The target is Chemiosmotic efflux system C protein A, from Pseudomonadota.

Target sequence: MIFKQTIAAVLTTTLLATATVALPAHASETTPVRIPATSAAIWQAIDKETAILDTLMQTGKLEELHHHAFAIRDLVAALPSHSGSLPAGKVAQIKTSGKYVATLAERLDAAGDAKDKAAATSNLRKLKEVLKGIRANE

Starting minibinder: SEIEAEARLIIDIVGDLRRLVAAHAADPRSDPRELVENHRSMVEKFIDELANGSGTPEARRAAAELREQADRLR

Here is the predicted structure of the unmutated complex.
């Protein structure tokens, strides 16, 4: 038990320095994306962020994924209020699928923090599939 | 685990598919057919990815269970 106490004392000092890093500050530090005025402009913004995610994946900048994943989440969340010309059933579908986008954005953040390129690639692929389904109903 | 996280997303989508199917059965005029088809497509694709991604027996068993649940919603 003595070696556990010694390791804890050293790790406690290191953990104090890393505890600020281990905080989920990435999500809280994300700057809110500006929401364009129309659904067409919102989709253009989603496409831009998706292309940036592709570039970050190709260049291995996985720690930057969360900025753009959370931007996509917020853009999709804004679609229902900018889709007044769509039937109520299609607006409800956008809201339902928006929660899948939020889940996948959080998983992209976690994969990026873990530097897990395989998980990030898989979650980005799924995110694109969900976005395709949302867009097909407009 | 990664398999558990993948399965939880699919479970959520299957749950929403179940609710859409039940709503259609209760009120055929509501006809959420497009939503049902979109959810079925996502479920099929994501289950296939779970089964084939890591290639482990655990992933294949989880995918088989989820496929069985989705098939009951026909």
């Amino acid at each position: 038990m003595i070696f556990k106490q010694t390791i804890a004392a050293v790790l406690t000092t290191t953990l104090l320095a890393t505890a600020t890093v281990a905080l989920p500050a990435h999500a809280s530090e994300t700057t809110p994306v500006r929401i364009p005025a129309t659904s067409a402009a919102i989709w253009q913004a989603i496409d831009k962020e998706t292309a940036i995610l592709d570039t970050l994946m190709q260049t291995g900048k996985l720690e930057e994924l969360h900025h753009h994943a959370f931007a996509i989440r917020d853009l999709v969340a804004a679609l229902p209020s900018h889709s007044g010309s769509l039937p109520a059933g299609k607006v409800a579908q956008i809201k339902t699928s928006g929660k899948y986008v939020a889940t996948l954005a959080e998983r992209l953040d976690a994969a990026g923090d873990a530097k897990d390129k395989a998980a990030a690639t898989s979650n980005l692929r799924k995110l694109k599939e969900v976005l395709k389904g949302i867009r097909a109903n407009e | 685990s990664e398999i558990e996280a993948e399965a939880r997303l699919i479970i959520d989508i299957v749950g929403d598919l179940r609710r859409l199917v039940a709503a259609h059965a209760a009120d055929p005029r509501s006809d959420p057919r497009e939503l049902v088809e979109n959810h079925r497509s996502m479920v099929e694709k994501f289950i296939d990815e779970l089964a084939n991604g890591s290639g482990t027996p655990e992933a294949r068993r989880a995918a088989a269970e989820l496929r069985e649940q989705a098939d009951r919603l026909r």

Every structure and outcome here is a computed prediction, and no binding has been measured.

## Variant 1: I11G

I11, in the binder's first helix, has no lasting contact with the target. What happens when I11G removes its side chain?

Predicted affinity rises, and this variant becomes the running best. G11 makes no steady contact either, although binder L20 now rests against target Q93. A small shift in how the helix sits is possible, but the contacts at position 11 do not explain the gain.

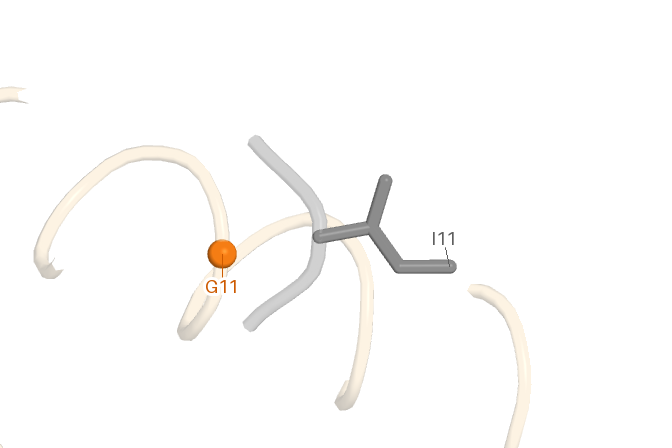
I11G, with no target residue near enough to draw; close-ups show the old side chain in gray, the new one in orange and target residues in blue. Here and below, any dashes link polar atoms that lie close in one sampled model; only those that persist from model to model count as bonds in the text.

## Variant 2: M42K

M42, in the binder's second helix, lies against target E129 and V130. How does a lysine fare there?

Predicted affinity falls sharply, and M42 stays. The variant cannot be placed reliably on the target, so its contacts are unknown. The likely cost is putting a charge where a nonpolar side chain covers V130.

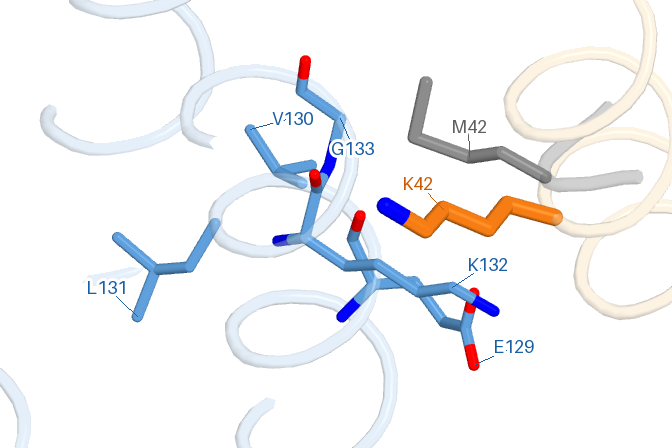
M42K laid onto the earlier design's pose, beside target E129, V130, K132 and G133.

## Variant 3: A5G

In the first helix, binder A5 hydrogen-bonds through its backbone to target R107. Does losing its methyl group matter?

Predicted affinity is about the same, and the mutation is not kept. G5 makes the same hydrogen bond, which needs no side chain, and that probably explains the tolerance.

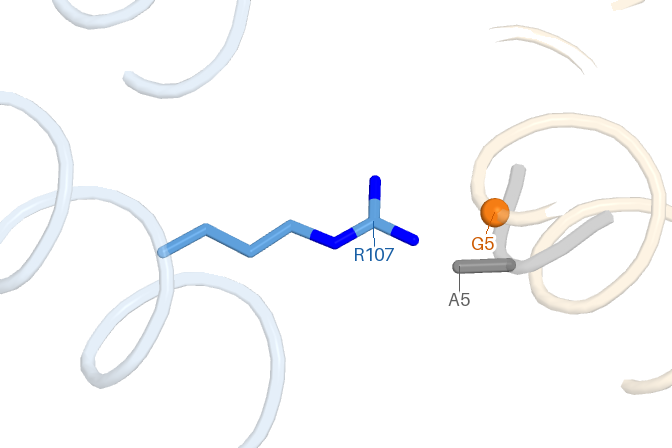
A5G next to target R107.

## Variant 4: E6D

Binder E6, in the first helix, forms salt bridges with target R107 and K126. What comes of shortening it by one carbon?

A large rise in predicted affinity follows, and E6D joins I11G in the running best. D6 bridges the same partners. Nearby, binder E2 gains a salt bridge with target R107 and contact with A119, while binder A5 settles against R107. Binder D12 loses its contacts with target Y100, and binder L35 leaves target A136. The shorter acid may draw this end of the helix into a closer fit with the positive patch.

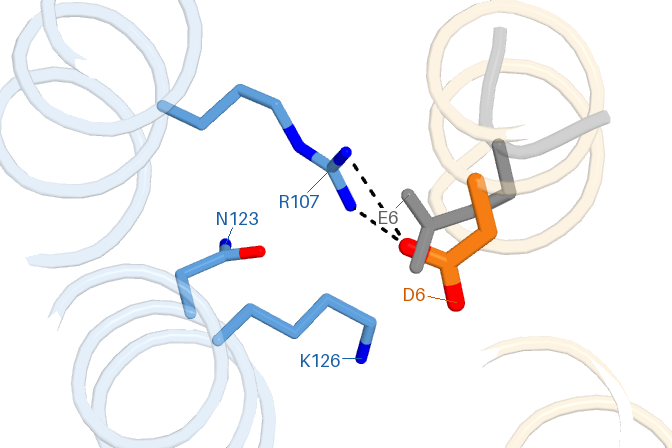
E6D among target R107, N123 and K126.

## Variant 5: E49D

In the second helix, binder E49 makes a salt bridge with target K126. What does the same shortening do here?

Predicted affinity hardly moves, so E49 remains. D49 pairs with target R125 instead, apparently trading one positive partner for another of similar worth.

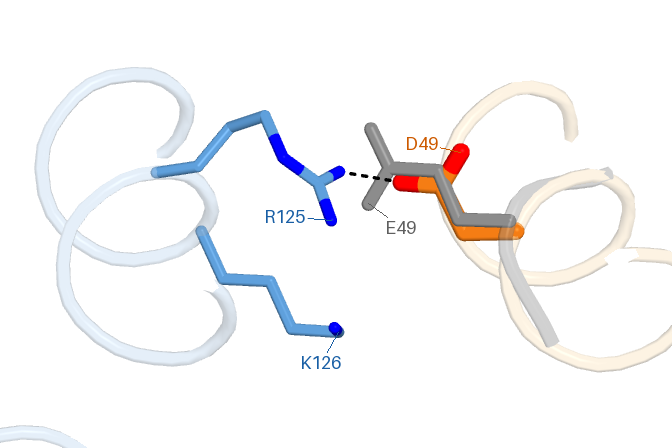
E49D with target R125 and K126.

## Variant 6: M42K alongside D6

With D6 in place, binder M42 sits against target Y100 and V130. What does lysine do in this setting?

Again predicted affinity falls steeply, and the mutation is dropped. K42 only grazes target E129 and G133, and binder L20 loses target Q93. No salt bridge with E129 appears, so there seems to be nothing to repay the lost nonpolar packing.

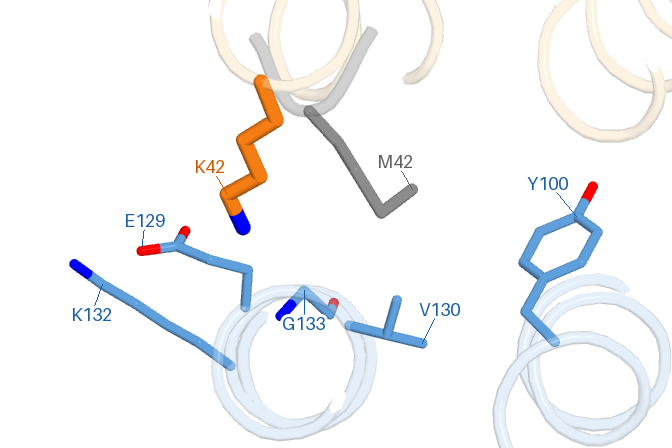
M42K near target Y100, E129, V130 and G133.

## Variant 7: L20P

Binder L20, late in the first helix, leans on target Q93. What is the effect of a proline?

Predicted affinity falls, and L20 is retained. P20 has no steady target contact, and binder L35 loses target N137, though binder D16 gains packing with target Y100. Proline lacks the backbone NH that a helix uses for hydrogen bonding, so distortion may add to the cost of losing the leucine.

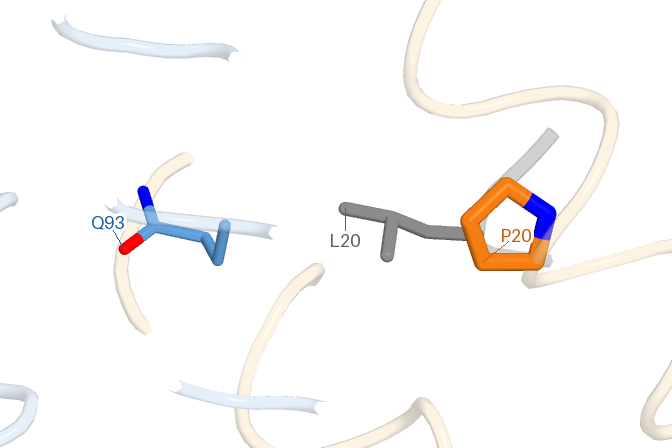
L20P opposite target Q93.

## Variant 8: M42R

Binder M42 still contacts target Y100 and V130. How does arginine compare with methionine?

It lowers predicted affinity, leaving the running best as it is. R42 lies along target E129 and hydrogen-bonds to its backbone, but gives up Y100 and V130. Binder L35 also loses target Q93 and N137, and binder K45 no longer packs against E129. The hydrogen bond may be why arginine costs less than lysine, yet neither seems able to replace a nonpolar side chain.

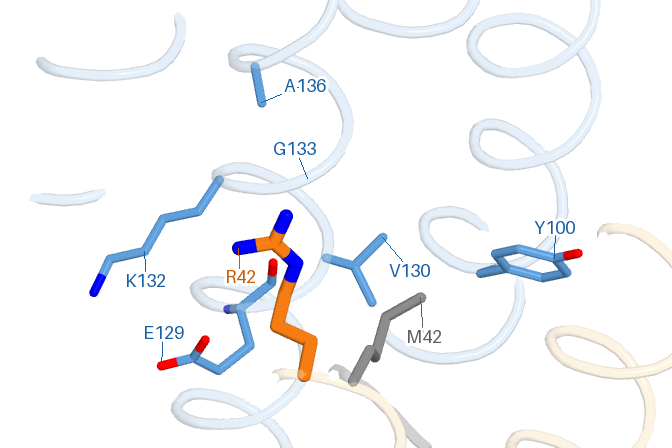
M42R with target Y100, E129, V130 and their neighbours.

## Variant 9: E34F

Binder E34, near the start of the second helix, forms a salt bridge with target K90. What if an aromatic ring takes its place?

There is little change in predicted affinity, and E34 stays. F34 lies against target A136 and N137, while binder L20 loses target Q93 and binder L35 loses N137. The new packing seems to roughly offset what is given up.

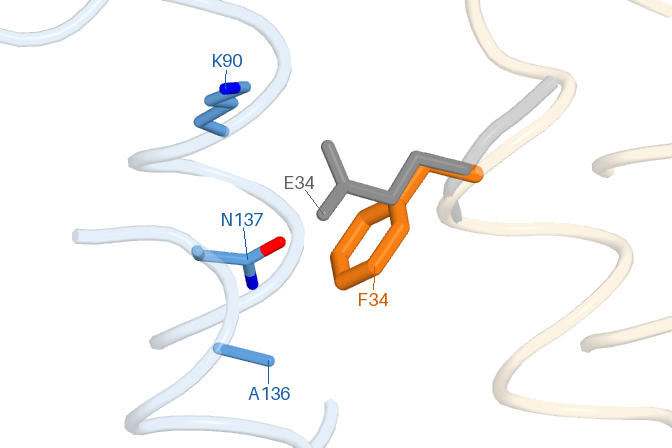
E34F with target K90, A136 and N137.

## Variant 10: E34H

Histidine offers a smaller, more polar ring. What happens when it replaces binder E34, the partner of target K90?

Predicted affinity again holds level, and the running best is unchanged. H34 merely brushes target N137. Since little replaces the salt bridge, it probably contributes little to begin with.

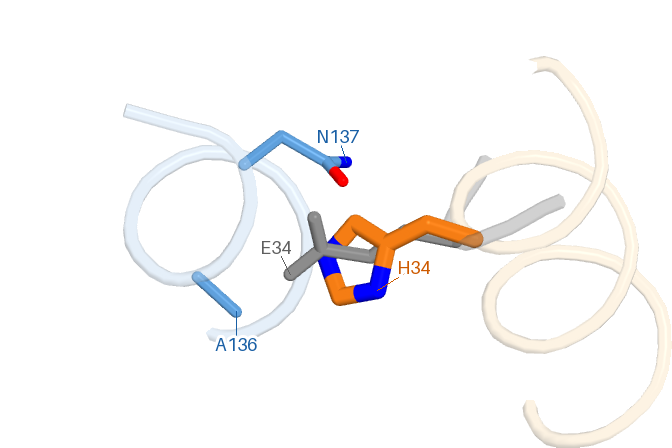
E34H near target A136 and N137, with the old binder laid onto the new pose.

## Variant 11: D6Q

Binder D6 pairs with target R107 and K126. How does a neutral amide perform in its place?

Predicted affinity falls a long way, so D6 is kept. Q6 touches K126 but forms no salt bridge, and binder L35 loses target N137. Taken with E6D, this suggests that the site needs a negative charge and prefers it on a short side chain.

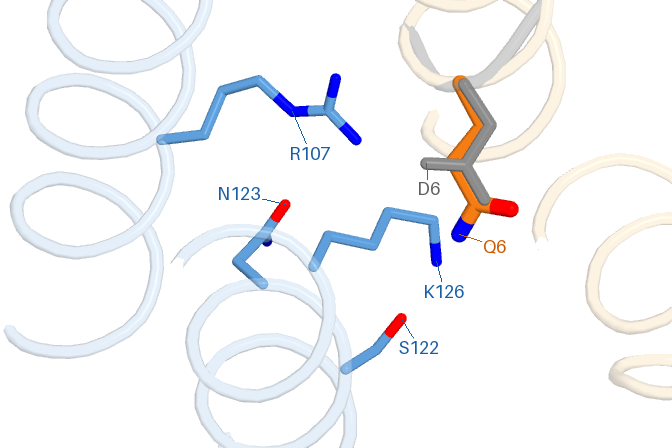
D6Q among target R107, S122, N123 and K126.

## Variant 12: D16F

Binder D16, in the first helix, touches target T96, forms a salt bridge with K99 and hydrogen-bonds to Y100. What does phenylalanine do here?

The result is a fall in predicted affinity, and D16 stays. F16 keeps only the T96 contact, and binder L35 loses target N137. The ring can supply neither the charge nor the hydrogen bond, which likely accounts for the loss.

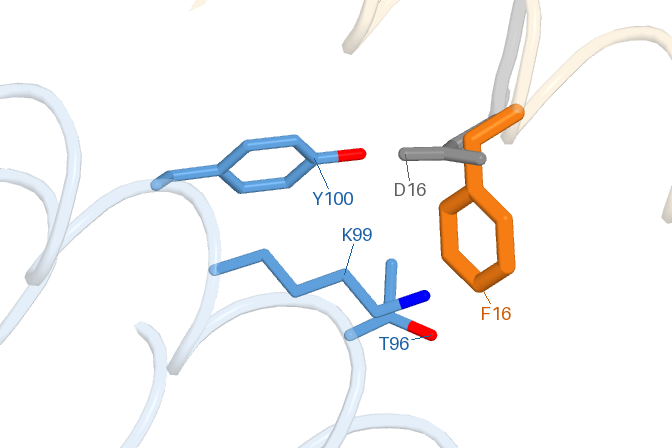
D16F facing target T96, K99 and Y100.

## Variant 13: I13M

Midway along the first helix, binder I13 rests on target Y100. What follows from exchanging it for methionine?

Predicted affinity rises, and the running best now carries E6D/I11G/I13M. M13 still lies against Y100. Binder L35 gains target G89 and K90 while leaving N137, and binder L20 leaves target Q93. A flexible, unbranched side chain may fit the tyrosine ring better, and methionine also tends to suit helices.

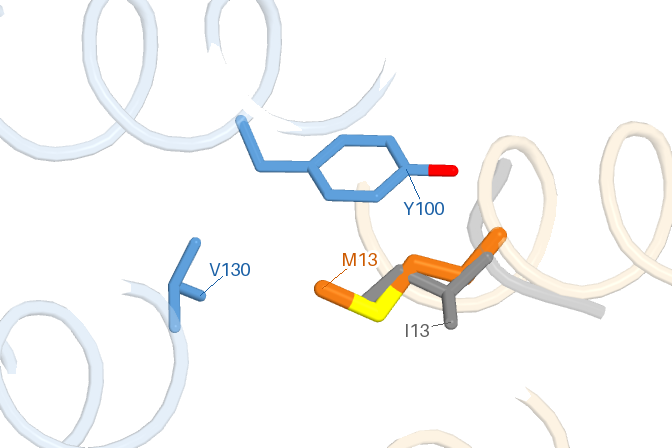
I13M beside target Y100 and V130.

## Variant 14: S30H

S30, in the loop between the binder's helices, makes only glancing contact with target G89. Does a larger histidine change anything?

Predicted affinity stays much as it is, and S30 remains. H30 just skims target A88 and G89, probably too lightly to matter. Binder L35 gains contact with target N137 and binder N38 hydrogen-bonds to it, with no evident net benefit.

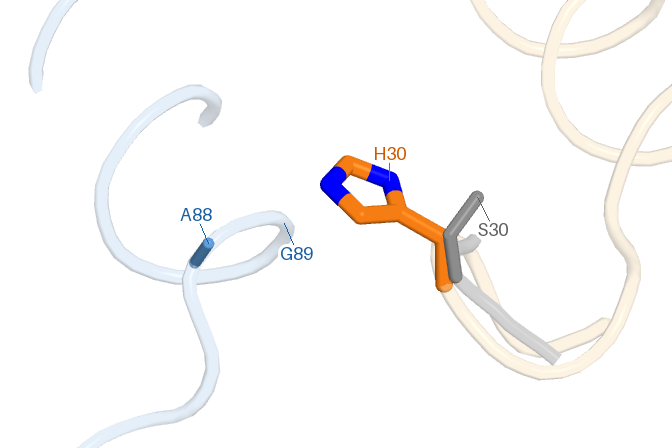
S30H near target A88 and G89.

## Variant 15: A5D

Binder A5 now has both packing and a backbone hydrogen bond with target R107. What does an acid do next to that arginine?

It leaves predicted affinity essentially unchanged and is not carried forward. D5 keeps the same contacts without forming a salt bridge, and binder K45 is no longer close to the like-charged target K132. As with glycine, the backbone interaction seems to matter more than the side chain.

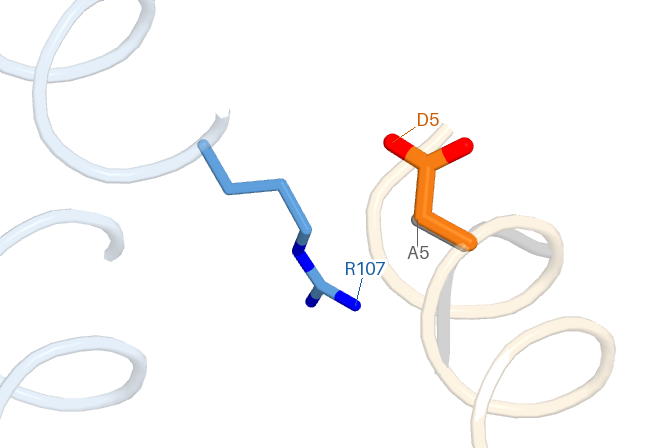
A5D next to target R107.

## Variant 16: D16M

Binder D16 retains its contact with target T96, its salt bridge with K99 and its hydrogen bond to Y100. How does flexible methionine fare there?

Predicted affinity falls, and the aspartate is kept. M16 touches only T96, and the separation of binder K45 from target K132 does not make up the difference. Differently shaped nonpolar residues now give the same result, pointing to the lost polar interactions as the cause.

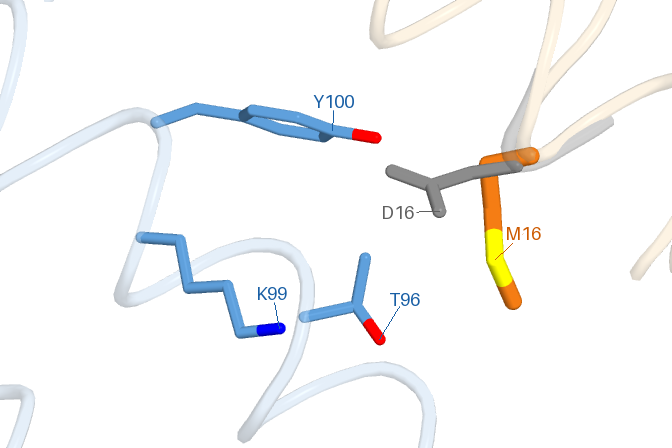
D16M facing target T96, K99 and Y100.

## Variant 17: L9W

Binder L9, in the first helix, nestles against target Y100 and L104. What happens with the much larger tryptophan?

No real change in predicted affinity results, so L9 stays. W9 keeps those partners, reaches target T103, K126 and V130, and hydrogen-bonds to the Y100 backbone. Meanwhile binder M42 loses V130, binder L35 loses target Q93, and binder K45 moves away from target K132. The large ring may win its contacts at the expense of other binder residues.

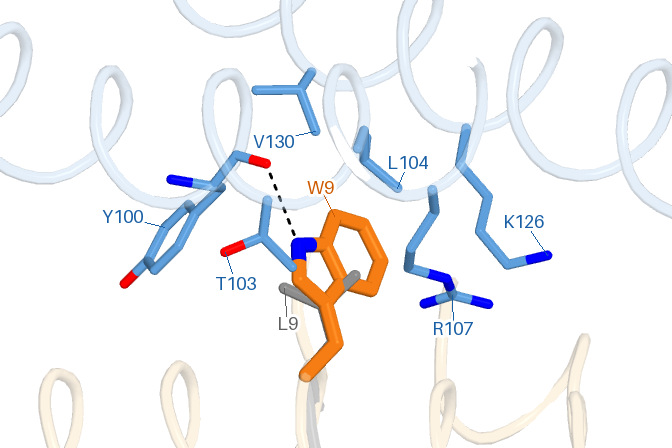
L9W among target Y100, T103, L104, K126 and V130.

## Variant 18: E2S

At the start of the first helix, binder E2 forms a salt bridge with target R107, touches A119 and hydrogen-bonds to N123. What does a small serine do there?

Predicted affinity is about level, and the running best keeps E2. S2 has no steady contact, and packing is lost between binder A5 and target R107 and between binder L35 and target G89. However, binder L20 regains target Q93 and binder N38 hydrogen-bonds to target N137. These changes may cancel, or contacts at the helix tip may be worth little.

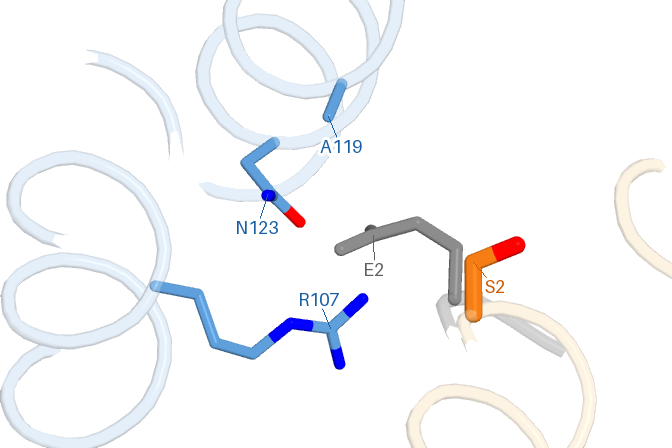
E2S with target R107, A119 and N123.

## Variant 19: D31T

Binder D31, in the loop, lightly brushes target G89. What is the effect of an uncharged threonine?

Predicted affinity rises, and the mutation is kept. T31 itself still only grazes G89, but neighbouring binder S30 now hydrogen-bonds with the G89 backbone. Binder L20 regains target Q93, while binder L35 leaves G89. Threonine probably acts indirectly, by favoring a loop shape that meets the target's backbone.

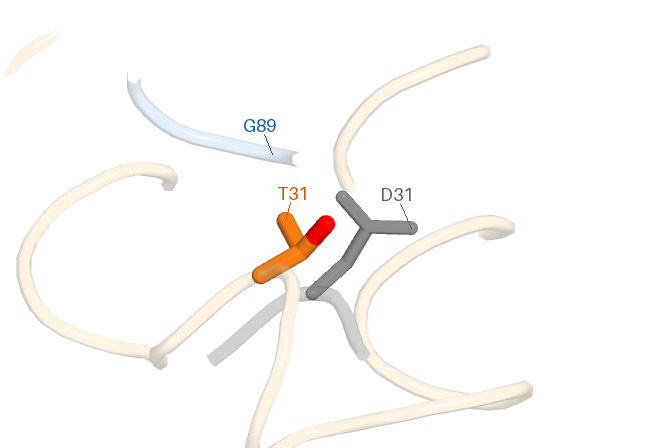
D31T near target G89.

## The overall best design

The best design is E6D/I11G/I13M/D31T, with a confidently modelled interface and a predicted affinity far above that of the start.

Final sequence: SEIEADARLIGDMVGDLRRLVAAHAADPRSTPRELVENHRSMVEKFIDELANGSGTPEARRAAAELREQADRLR

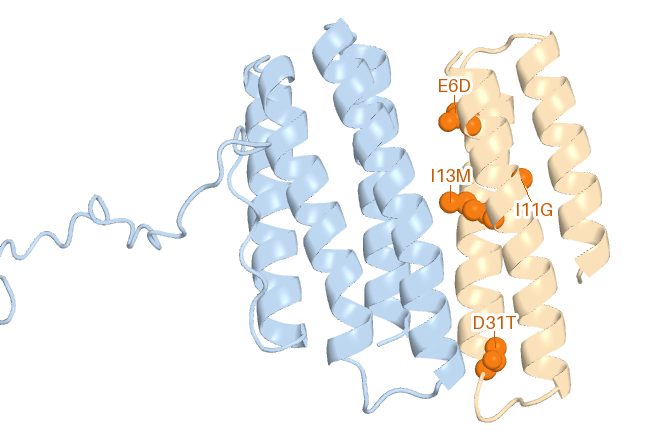
The whole final complex, with the target in pale blue, the binder in pale orange and the side chains that differ from the start as orange spheres.

## What this target wants from a binder

The predictions favor a nonpolar centre flanked by acids. At the centre, binder L9, M13, M42 and F46 cover the target surface around Y100, L104 and V130. Methionine is preferred to isoleucine at position 13, and extra bulk at position 9 brings no gain. Binder H39 and F46 also contact this surface, but neither is varied.

On one flank, binder position 6 is best served by aspartate, facing target R107 and K126. On the other, binder position 16 favors aspartate over the nonpolar residues tried. Its hydrogen bond to target Y100 persists in the final model, although the K99 salt bridge does not. Binder G11 and T31 are also favored, apparently indirectly, while positions 2, 5, 30, 34 and 49 tolerate the mutations tried.

The predictions argue most strongly against lysine at binder position 42 and loss of the charge at position 6. They also disfavor arginine at 42, nonpolar side chains at 16 and proline in the helix at 20.